The target is subunit F of a V-type ATP synthase from an archaeon of the TACK group. Its binding site combines a sheet, including a strand near the N-terminus, with the flanking helices and loops.

Target sequence: MGTSLRVSKGTIAVVGDETFVLGFRVAGAKKYFVVDVSAPEGVLKNELAQIFNSIYNDPDINLVIVHDALKSIVDKIRRALTHPLVIYVPDIKTASKMDVKEYYSSLIRRYLGISLELR

The starting design was a 90-residue minibinder: DEQIKAAILTQLKLAFRFYVFLYKLSKDREIKKNLLAKISVVIAIFEKIANGDEDDEIEFVEPDEDASDEELDRQVKEFEEIFKRYLKRQ

The predicted pose of the binder on its target:
């Protein structure tokens, strides 16, 4: 371990549809927010804005696991890149498909947008 | 419960590989620091679920402002080796 790589502790919140949230609740997550990931963008934007306002106001939450279908909206409403730390995870339906290369290609295209914004 | 946990581990495997891939494409140290923190969270959650630890607190790596590229690269390689060991235990 290098002297400039410290270990931090965090508690997590989960944001996704019912199945996504249930999975992480079974894994021990105690804070969670359910949304319909297929809802119209306007509805999702309003709901996610309220959810992230709640997250920002909760000092115990410093890590957020988010269903990756919500990435484009969540990235627009987030205020900070490092707190809470947001991690996008694919849902089980996407993860269980055998076309891993196509999934990686779609994720790369989305994350290139974040890299450009960070510059 | 076991099927659900196996599904989450599959989802985390994809997330790990993707963030490591993005890390290797990145040349910006601030982006690399952010990705290293995300990689460390993903592997920590993976370990917690694989070991049956139901505590919702996890430990993860946060690089300091002055972390060098060499230190970051070394840590990502170490995480890749740890992850490979978990995959082999299947």
């Amino acid at each position: 371990m290098g002297t400039s790589l410290r270990v931090s502790k965090g508690t997590i919140a989960v944001v996704g549809d019912e199945t996504f949230v249930l999975g992480f609740r079974v894994a021990g997550a105690k804070k969670y927010f359910v949304v319909d990931v297929s809802a119209p963008e306007g509805v999702l934007k309003n709901e996610l804005a309220q959810i992230f306002n709640s997250i920002y106001n909760d000092p115990d939450i410093n890590l957020v696991i988010v269903h990756d279908a919500l990435k484009s909206i969540v990235d627009k409403i987030r205020r900070a890149l490092t707190h809470p730390l947001v991690i996008y995870v694919p849902d089980i339906k996407t993860a269980s498909k055998m076309d891993v290369k196509e999934y990686y290609s779609s994720l790369i295209r989305r994350y290139l947008g974040i890299s450009l914004e960070l510059r | 419960d076991e099927q659900i946990k196996a599904a989450i581990l599959t989802q985390l495997k994809l997330a790990f590989r993707f963030y490591v891939f993005l890390y290797k494409l990145s040349k910006d140290r601030e982006i690399k620091k952010n990705l290293l923190a995300k990689i460390s969270v993903v592997i920590a959650i993976f370990e917690k679920i694989a070991n049956g630890d139901e505590d919702d607190e996890i430990e993860f790596v946060e690089p300091d402002e002055d972390a060098s590229d060499e230190e970051l690269d070394r840590q990502v390689k170490e995480f890749e080796e740890i992850f490979k060991r978990y995959l082999k235990r299947q």

Its first two helices lay against largely hydrophobic target surface, its single strand paired with the target's N-terminal strand, and its third helix reached target S4 and L5. Each trial edited the best design so far, called the parent. All structures and binding effects here, however reasonable they look, were computed rather than measured.

## Trial 1: E57N

E57N, in the binder's strand, made the modelled interaction much weaker. The glutamate had rested against target K9, whereas asparagine hydrogen-bonded to target T11. The new bond may have been poor compensation for losing a negative charge beside a lysine.

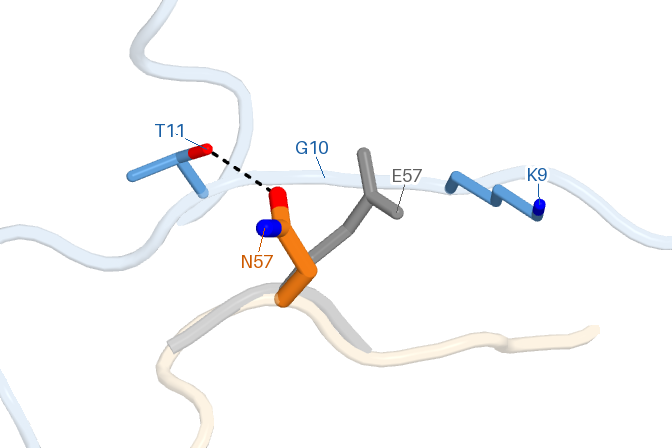
E57N, with the old side chain in gray, the new one in orange, and target K9, G10 and T11 in blue. Here and below, any dashes link polar atoms that lie close in one sampled model; the discussion ignores those that don't recur across predictions.

## Trial 2: F60L

Further along the strand, F60L gave a far poorer predicted binder. Leucine kept the backbone hydrogen bond to target S8 but exchanged the ring's contacts with target S8, K9 and L63 for one with L85. Strand pairing alone seemed insufficient without a broad, flat side chain covering this patch.

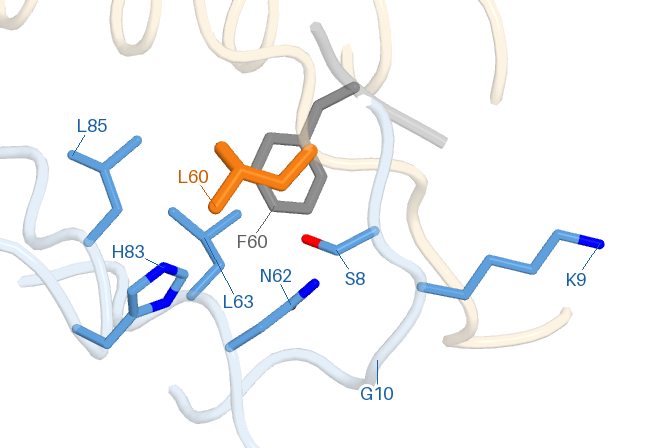
F60L beside target S8, K9, L63 and L85.

## Trial 3: F18L and V61E

With F18L in the first helix and V61E in the strand, the design was expected to be a weaker binder. Leucine still met target L107, but glutamate largely gave up the valine's contact with target L5. Placing a charge beside that leucine was a plausible cost, although the edits were not separated.

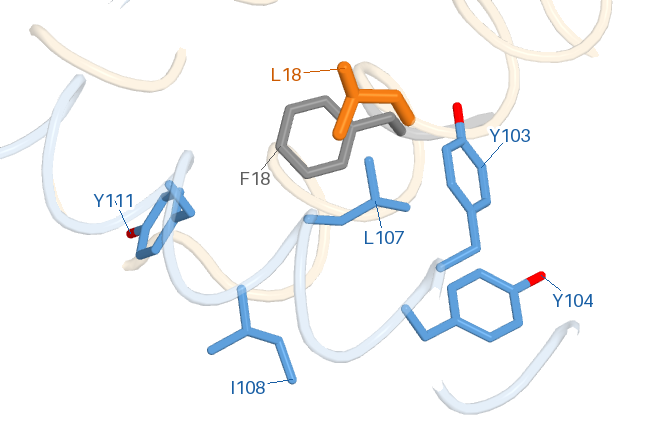
F18L near target Y103, L107, I108 and Y111.

## Trial 4: Q11A and F60Y

Combining Q11A in the first helix with F60Y weakened the modelled interaction greatly. Glutamine had hydrogen-bonded to the backbone of target P90 and touched D91, I92 and A95; alanine merely rested against P90. Tyrosine preserved the phenylalanine's contacts and added target L85, so the shortened glutamine was the likelier culprit.

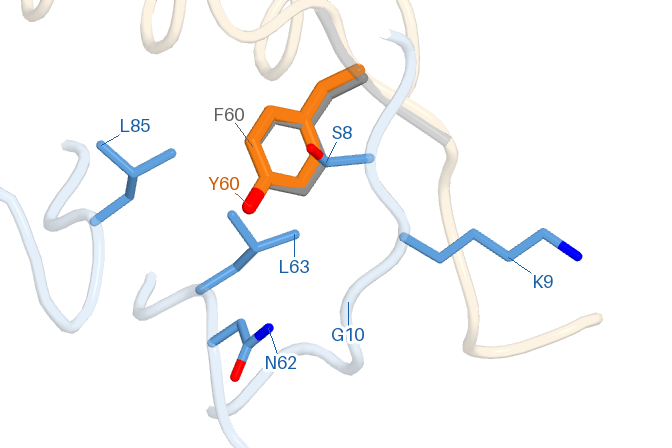
F60Y among target S8, K9, L63 and L85.

## Trial 5: L36P and E54P

L36P in the second helix and E54P in the following loop produced a much poorer predicted binder. Neither original residue did more than graze the target, yet binder P63 lost target L5, and binder D64 lost its backbone bond to target S4 and salt bridge to R6. Proline cannot donate a helical hydrogen bond, so a distortion may have spread through the binder.

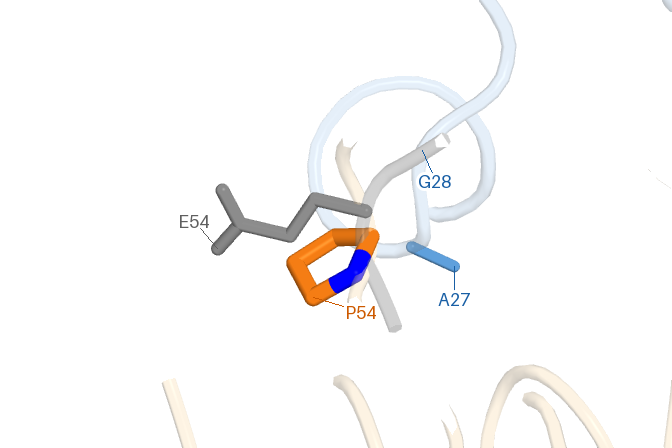
E54P next to target A27 and G28.

## Trial 6: L36F and E57Y

The modelled interaction got weaker with L36F and E57Y. Phenylalanine reached target L5, which leucine had only brushed, and tyrosine stayed against target K9, although binder P63 lost its own contact with L5. As in trial 1, removing the acid near K9 may have mattered, but crowding around L5 was also possible.

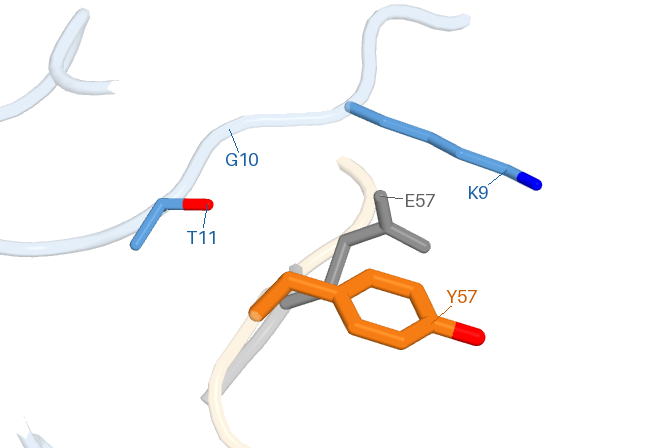
E57Y alongside target K9, G10 and T11.

## Trial 7: I58M and V61A

The strand edits I58M and V61A left a far poorer predicted binder. In the parent, I58 had paired with target G10 and touched L63, while binder V61 covered target L5. The variant could not be placed reliably, leaving no new contacts to interpret. Both edits removed beta-branched residues, which generally favor strands.

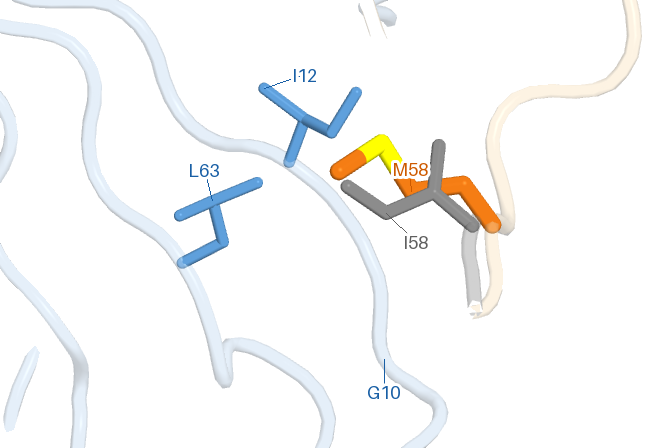
I58M with target G10, I12 and L63.

## Trial 8: I8L and D56E

I8L in the first helix and D56E in the loop before the strand left the modelled interaction essentially unchanged. Leucine still lay against target G23 and F24, and glutamate against target K30. Both edits conserved the local chemistry, and the starting design remained the parent.

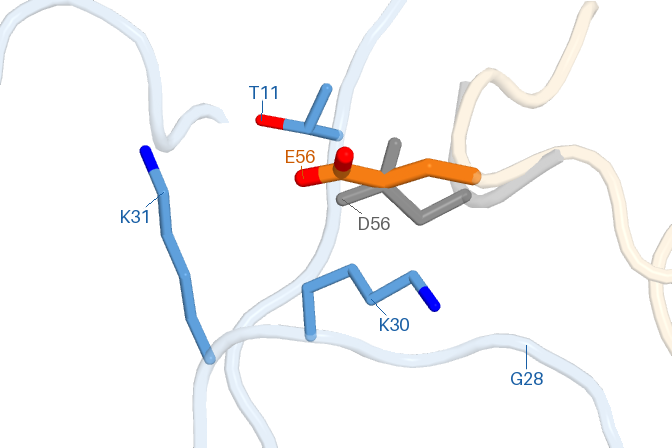
D56E near target T11, G28, K30 and K31.

## Trial 9: F18Q

F18Q made the modelled interaction stronger and was carried forward. Glutamine retained the contact with target L107 and added Y103; nearby, binder L22 gained target R110 while binder F21 lost target I108. A flexible side chain with a polar tip may have suited this edge of the interface better than a wholly hydrophobic one.

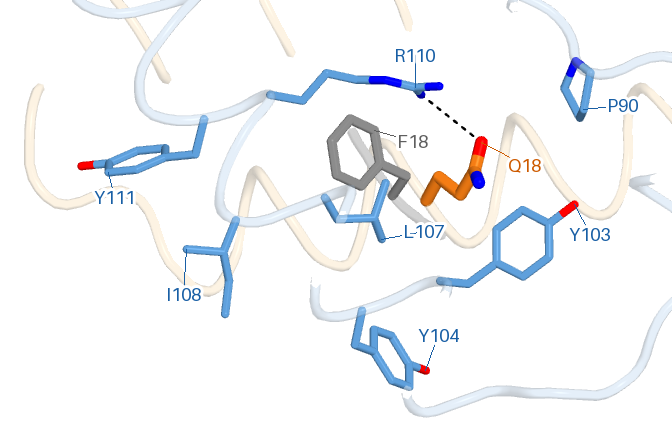
F18Q facing target Y103, L107, I108 and R110.

## Trial 10: Y19K

On the new parent, Y19K gave a comparable predicted binder and was not kept. From the first helix, lysine reproduced the tyrosine's contact with target I87 and its hydrogen bond to the backbone of Y88. A nonpolar stem ending in a donor apparently sufficed.

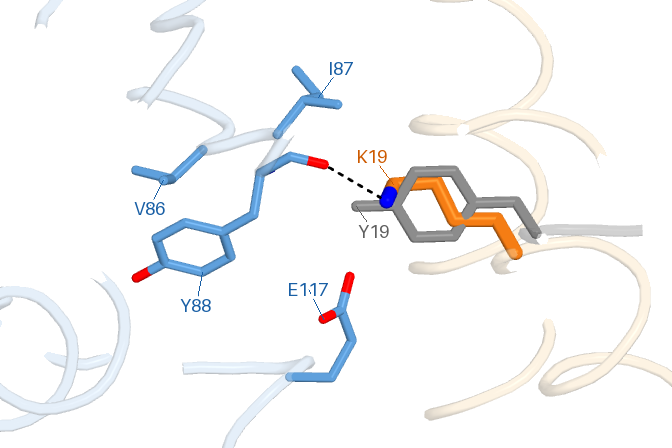
Y19K beside target V86, I87, Y88 and E117.

## Trial 11: I58V

I58V made no appreciable difference to the modelled interaction, so the parent stood. Valine maintained both the backbone pairing with target G10 and the contact with L63. The strand seemed to tolerate a smaller residue that was still hydrophobic and beta-branched.

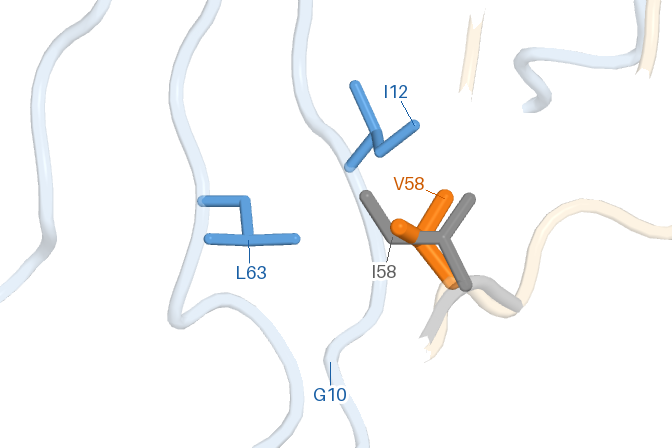
I58V against target G10, I12 and L63.

## Trial 12: F60T

The F60T variant was expected to be a much weaker binder. Threonine held the backbone bond to target S8 and still touched L63, but no longer covered S8 and K9. Because threonine suits strands well, this result, like that of F60L, pointed to the missing aromatic ring.

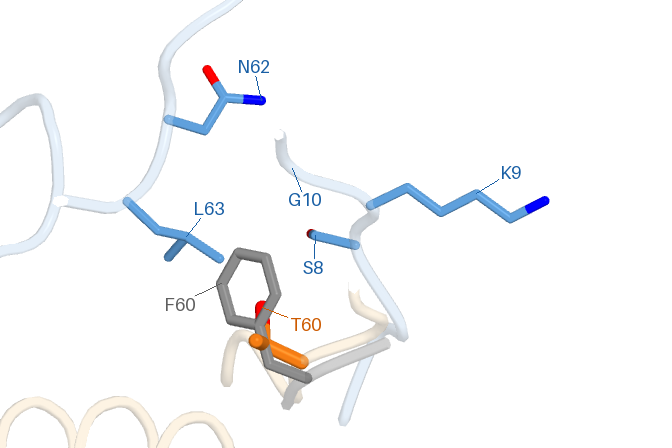
F60T near target S8, K9 and L63.

## Trial 13: V61Q and P63E

Together, the strand edits V61Q and P63E sharply weakened the modelled interaction. Glutamine stayed against target L5, but glutamate lost the proline's contact there and only skimmed target R6, forming no salt bridge. Less hydrophobic cover for L5 and a looser backbone could both have contributed.

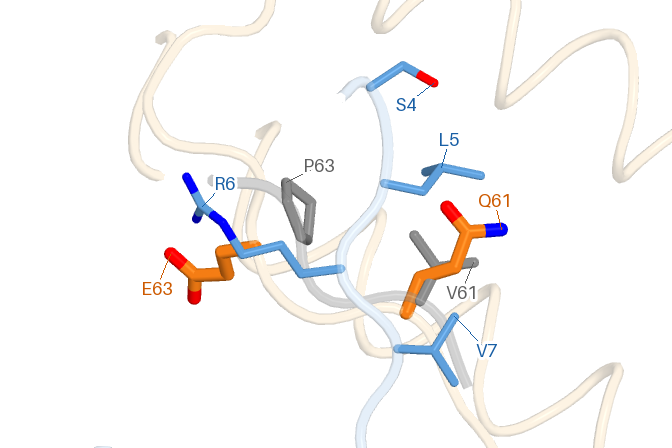
V61Q and P63E along target S4, L5, R6 and V7.

## Trial 14: P63R and D64M

A poorer predicted binder came from P63R and D64M, where the strand runs into a loop. Arginine made a backbone hydrogen bond with target R6 but brought like charges together. Methionine touched target T3 and L5, giving up the aspartate's backbone bond to target S4 and salt bridge to R6. Replacing the negative charge near R6 with a positive one probably outweighed the gains.

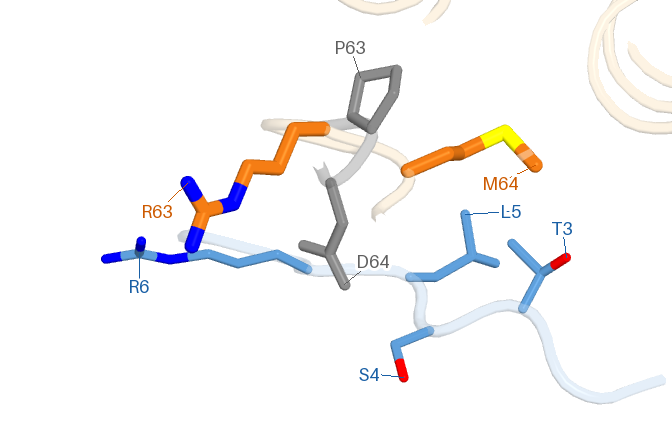
P63R and D64M beside target T3, S4, L5 and R6.

## Trial 15: K38F and A67T

With K38F in the second helix and A67T in the loop after the strand, the modelled interaction became far weaker. Phenylalanine kept the lysine's contacts with target L85 and I87 and removed a like charge near R78, while threonine gained a hydrogen bond to the backbone of target S4. Those local changes did not explain the result. Losses elsewhere might, since binder L22, F60 and P63 parted from target R110, L63 and L5, respectively.

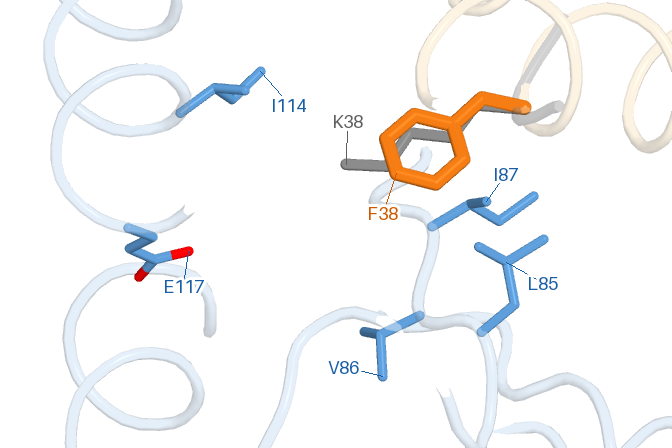
K38F among target L85, I87, I114 and E117.

## Trial 16: I49M

I49M, in the second helix, yielded a poorer predicted binder. Methionine met target A27 just as isoleucine had. Binder K38 gained a salt bridge to target E117, while binder A7 and L14 lost target I92 and Y103, respectively. These scattered shifts offered no clear cause.

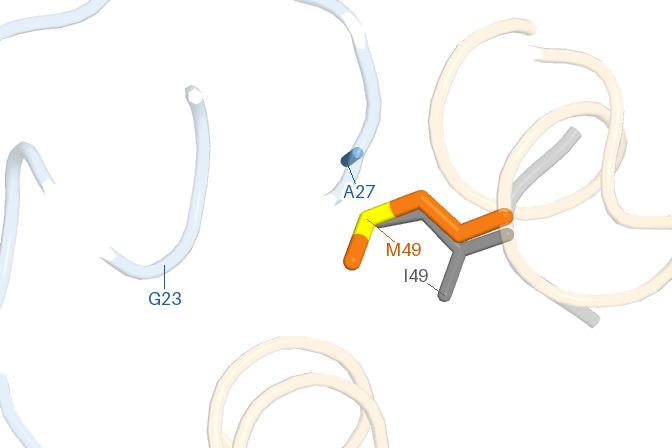
I49M next to target G23 and A27.

## Trial 17: D55V and F60Y

With D55V in the loop before the strand and F60Y, the design was expected to be a stronger binder, and it became the parent. Aspartate had made no lasting contact, whereas valine settled against target I12 and A27 and formed a backbone hydrogen bond with A27. Binder D56 also paired with the backbone of target I12, and binder E54 reached target G28. Tyrosine simply kept the phenylalanine's contacts, which suggested that the gain came from the loop, though neither edit was tried alone.

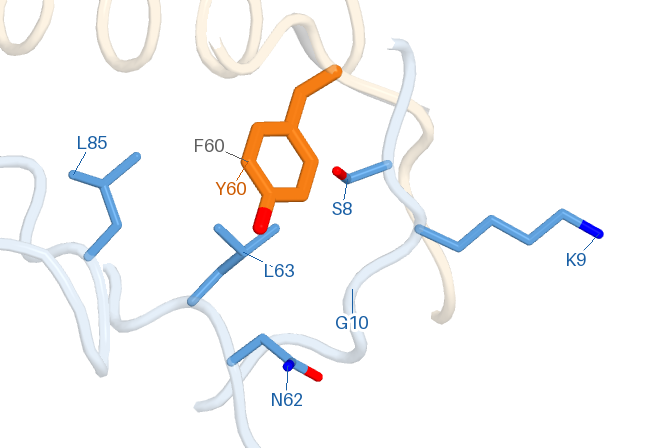
F60Y with target S8, K9, N62 and L63.

## Trial 18: A7M and V42L

A7M and V42L, in the first and second helices, left the modelled interaction about where it was and were not retained. Methionine touched target I92 as alanine had, and leucine closed the valine's gap to target I87. Extra hydrophobic bulk here brought no evident benefit.

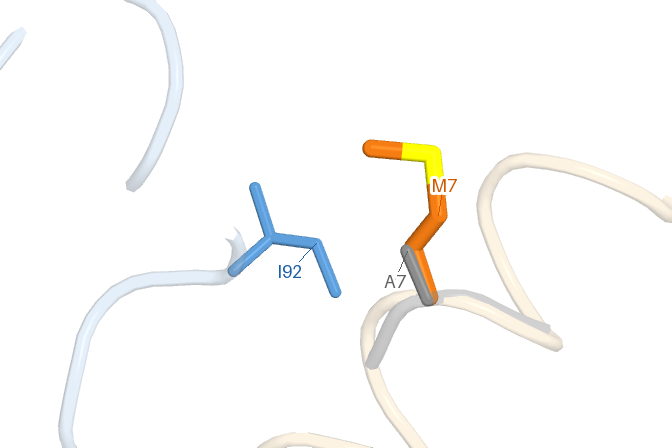
A7M beside target I92.

## What the predictions favored

The best design came from trial 17 and carried F18Q, D55V and F60Y. It was a far better predicted binder than the starting design.

Final sequence: DEQIKAAILTQLKLAFRQYVFLYKLSKDREIKKNLLAKISVVIAIFEKIANGDEVDEIEYVEPDEDASDEELDRQVKEFEEIFKRYLKRQ

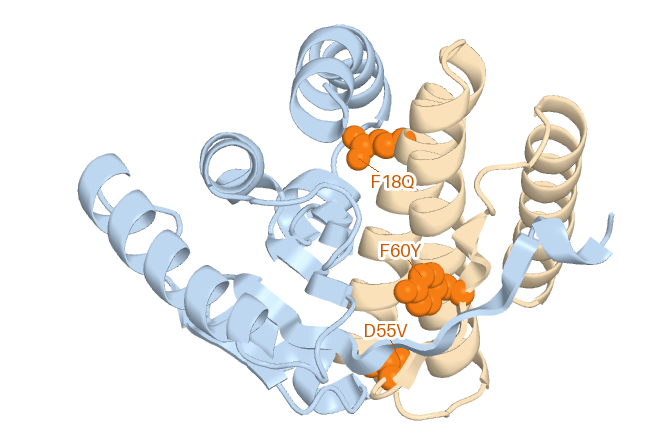
The final complex, with the target in pale blue, the binder in pale orange, and the F18Q, D55V and F60Y side chains as orange spheres.

The predictions favored a binder whose backbone paired with target S4, R6, S8 and G10, supported by suitable side chains. Binder position 60 needed an aromatic ring over target S8, K9 and L63, position 57 did best as glutamate, and position 58 accepted isoleucine or valine. Paired edits suggested, less firmly, keeping binder V61 and P63 against target L5, binder D64 near target R6, and a small hydrophobic residue at binder position 55 against target I12 and A27.

On the binder's helices, the models favored glutamine at 18, which hydrogen-bonded to target S106 in the final complex, and probably donors at 11 and 19 for the backbone of target P90 and Y88. Binder I8, V41, I45 and I49 supplied hydrophobic contacts, while K38 ended up in a salt bridge with target E117. The predictions argued against leucine or threonine at binder position 60 and methionine at 49 and, more tentatively, against proline within the second helix, polar replacements over target L5 and positive charge beside target R6.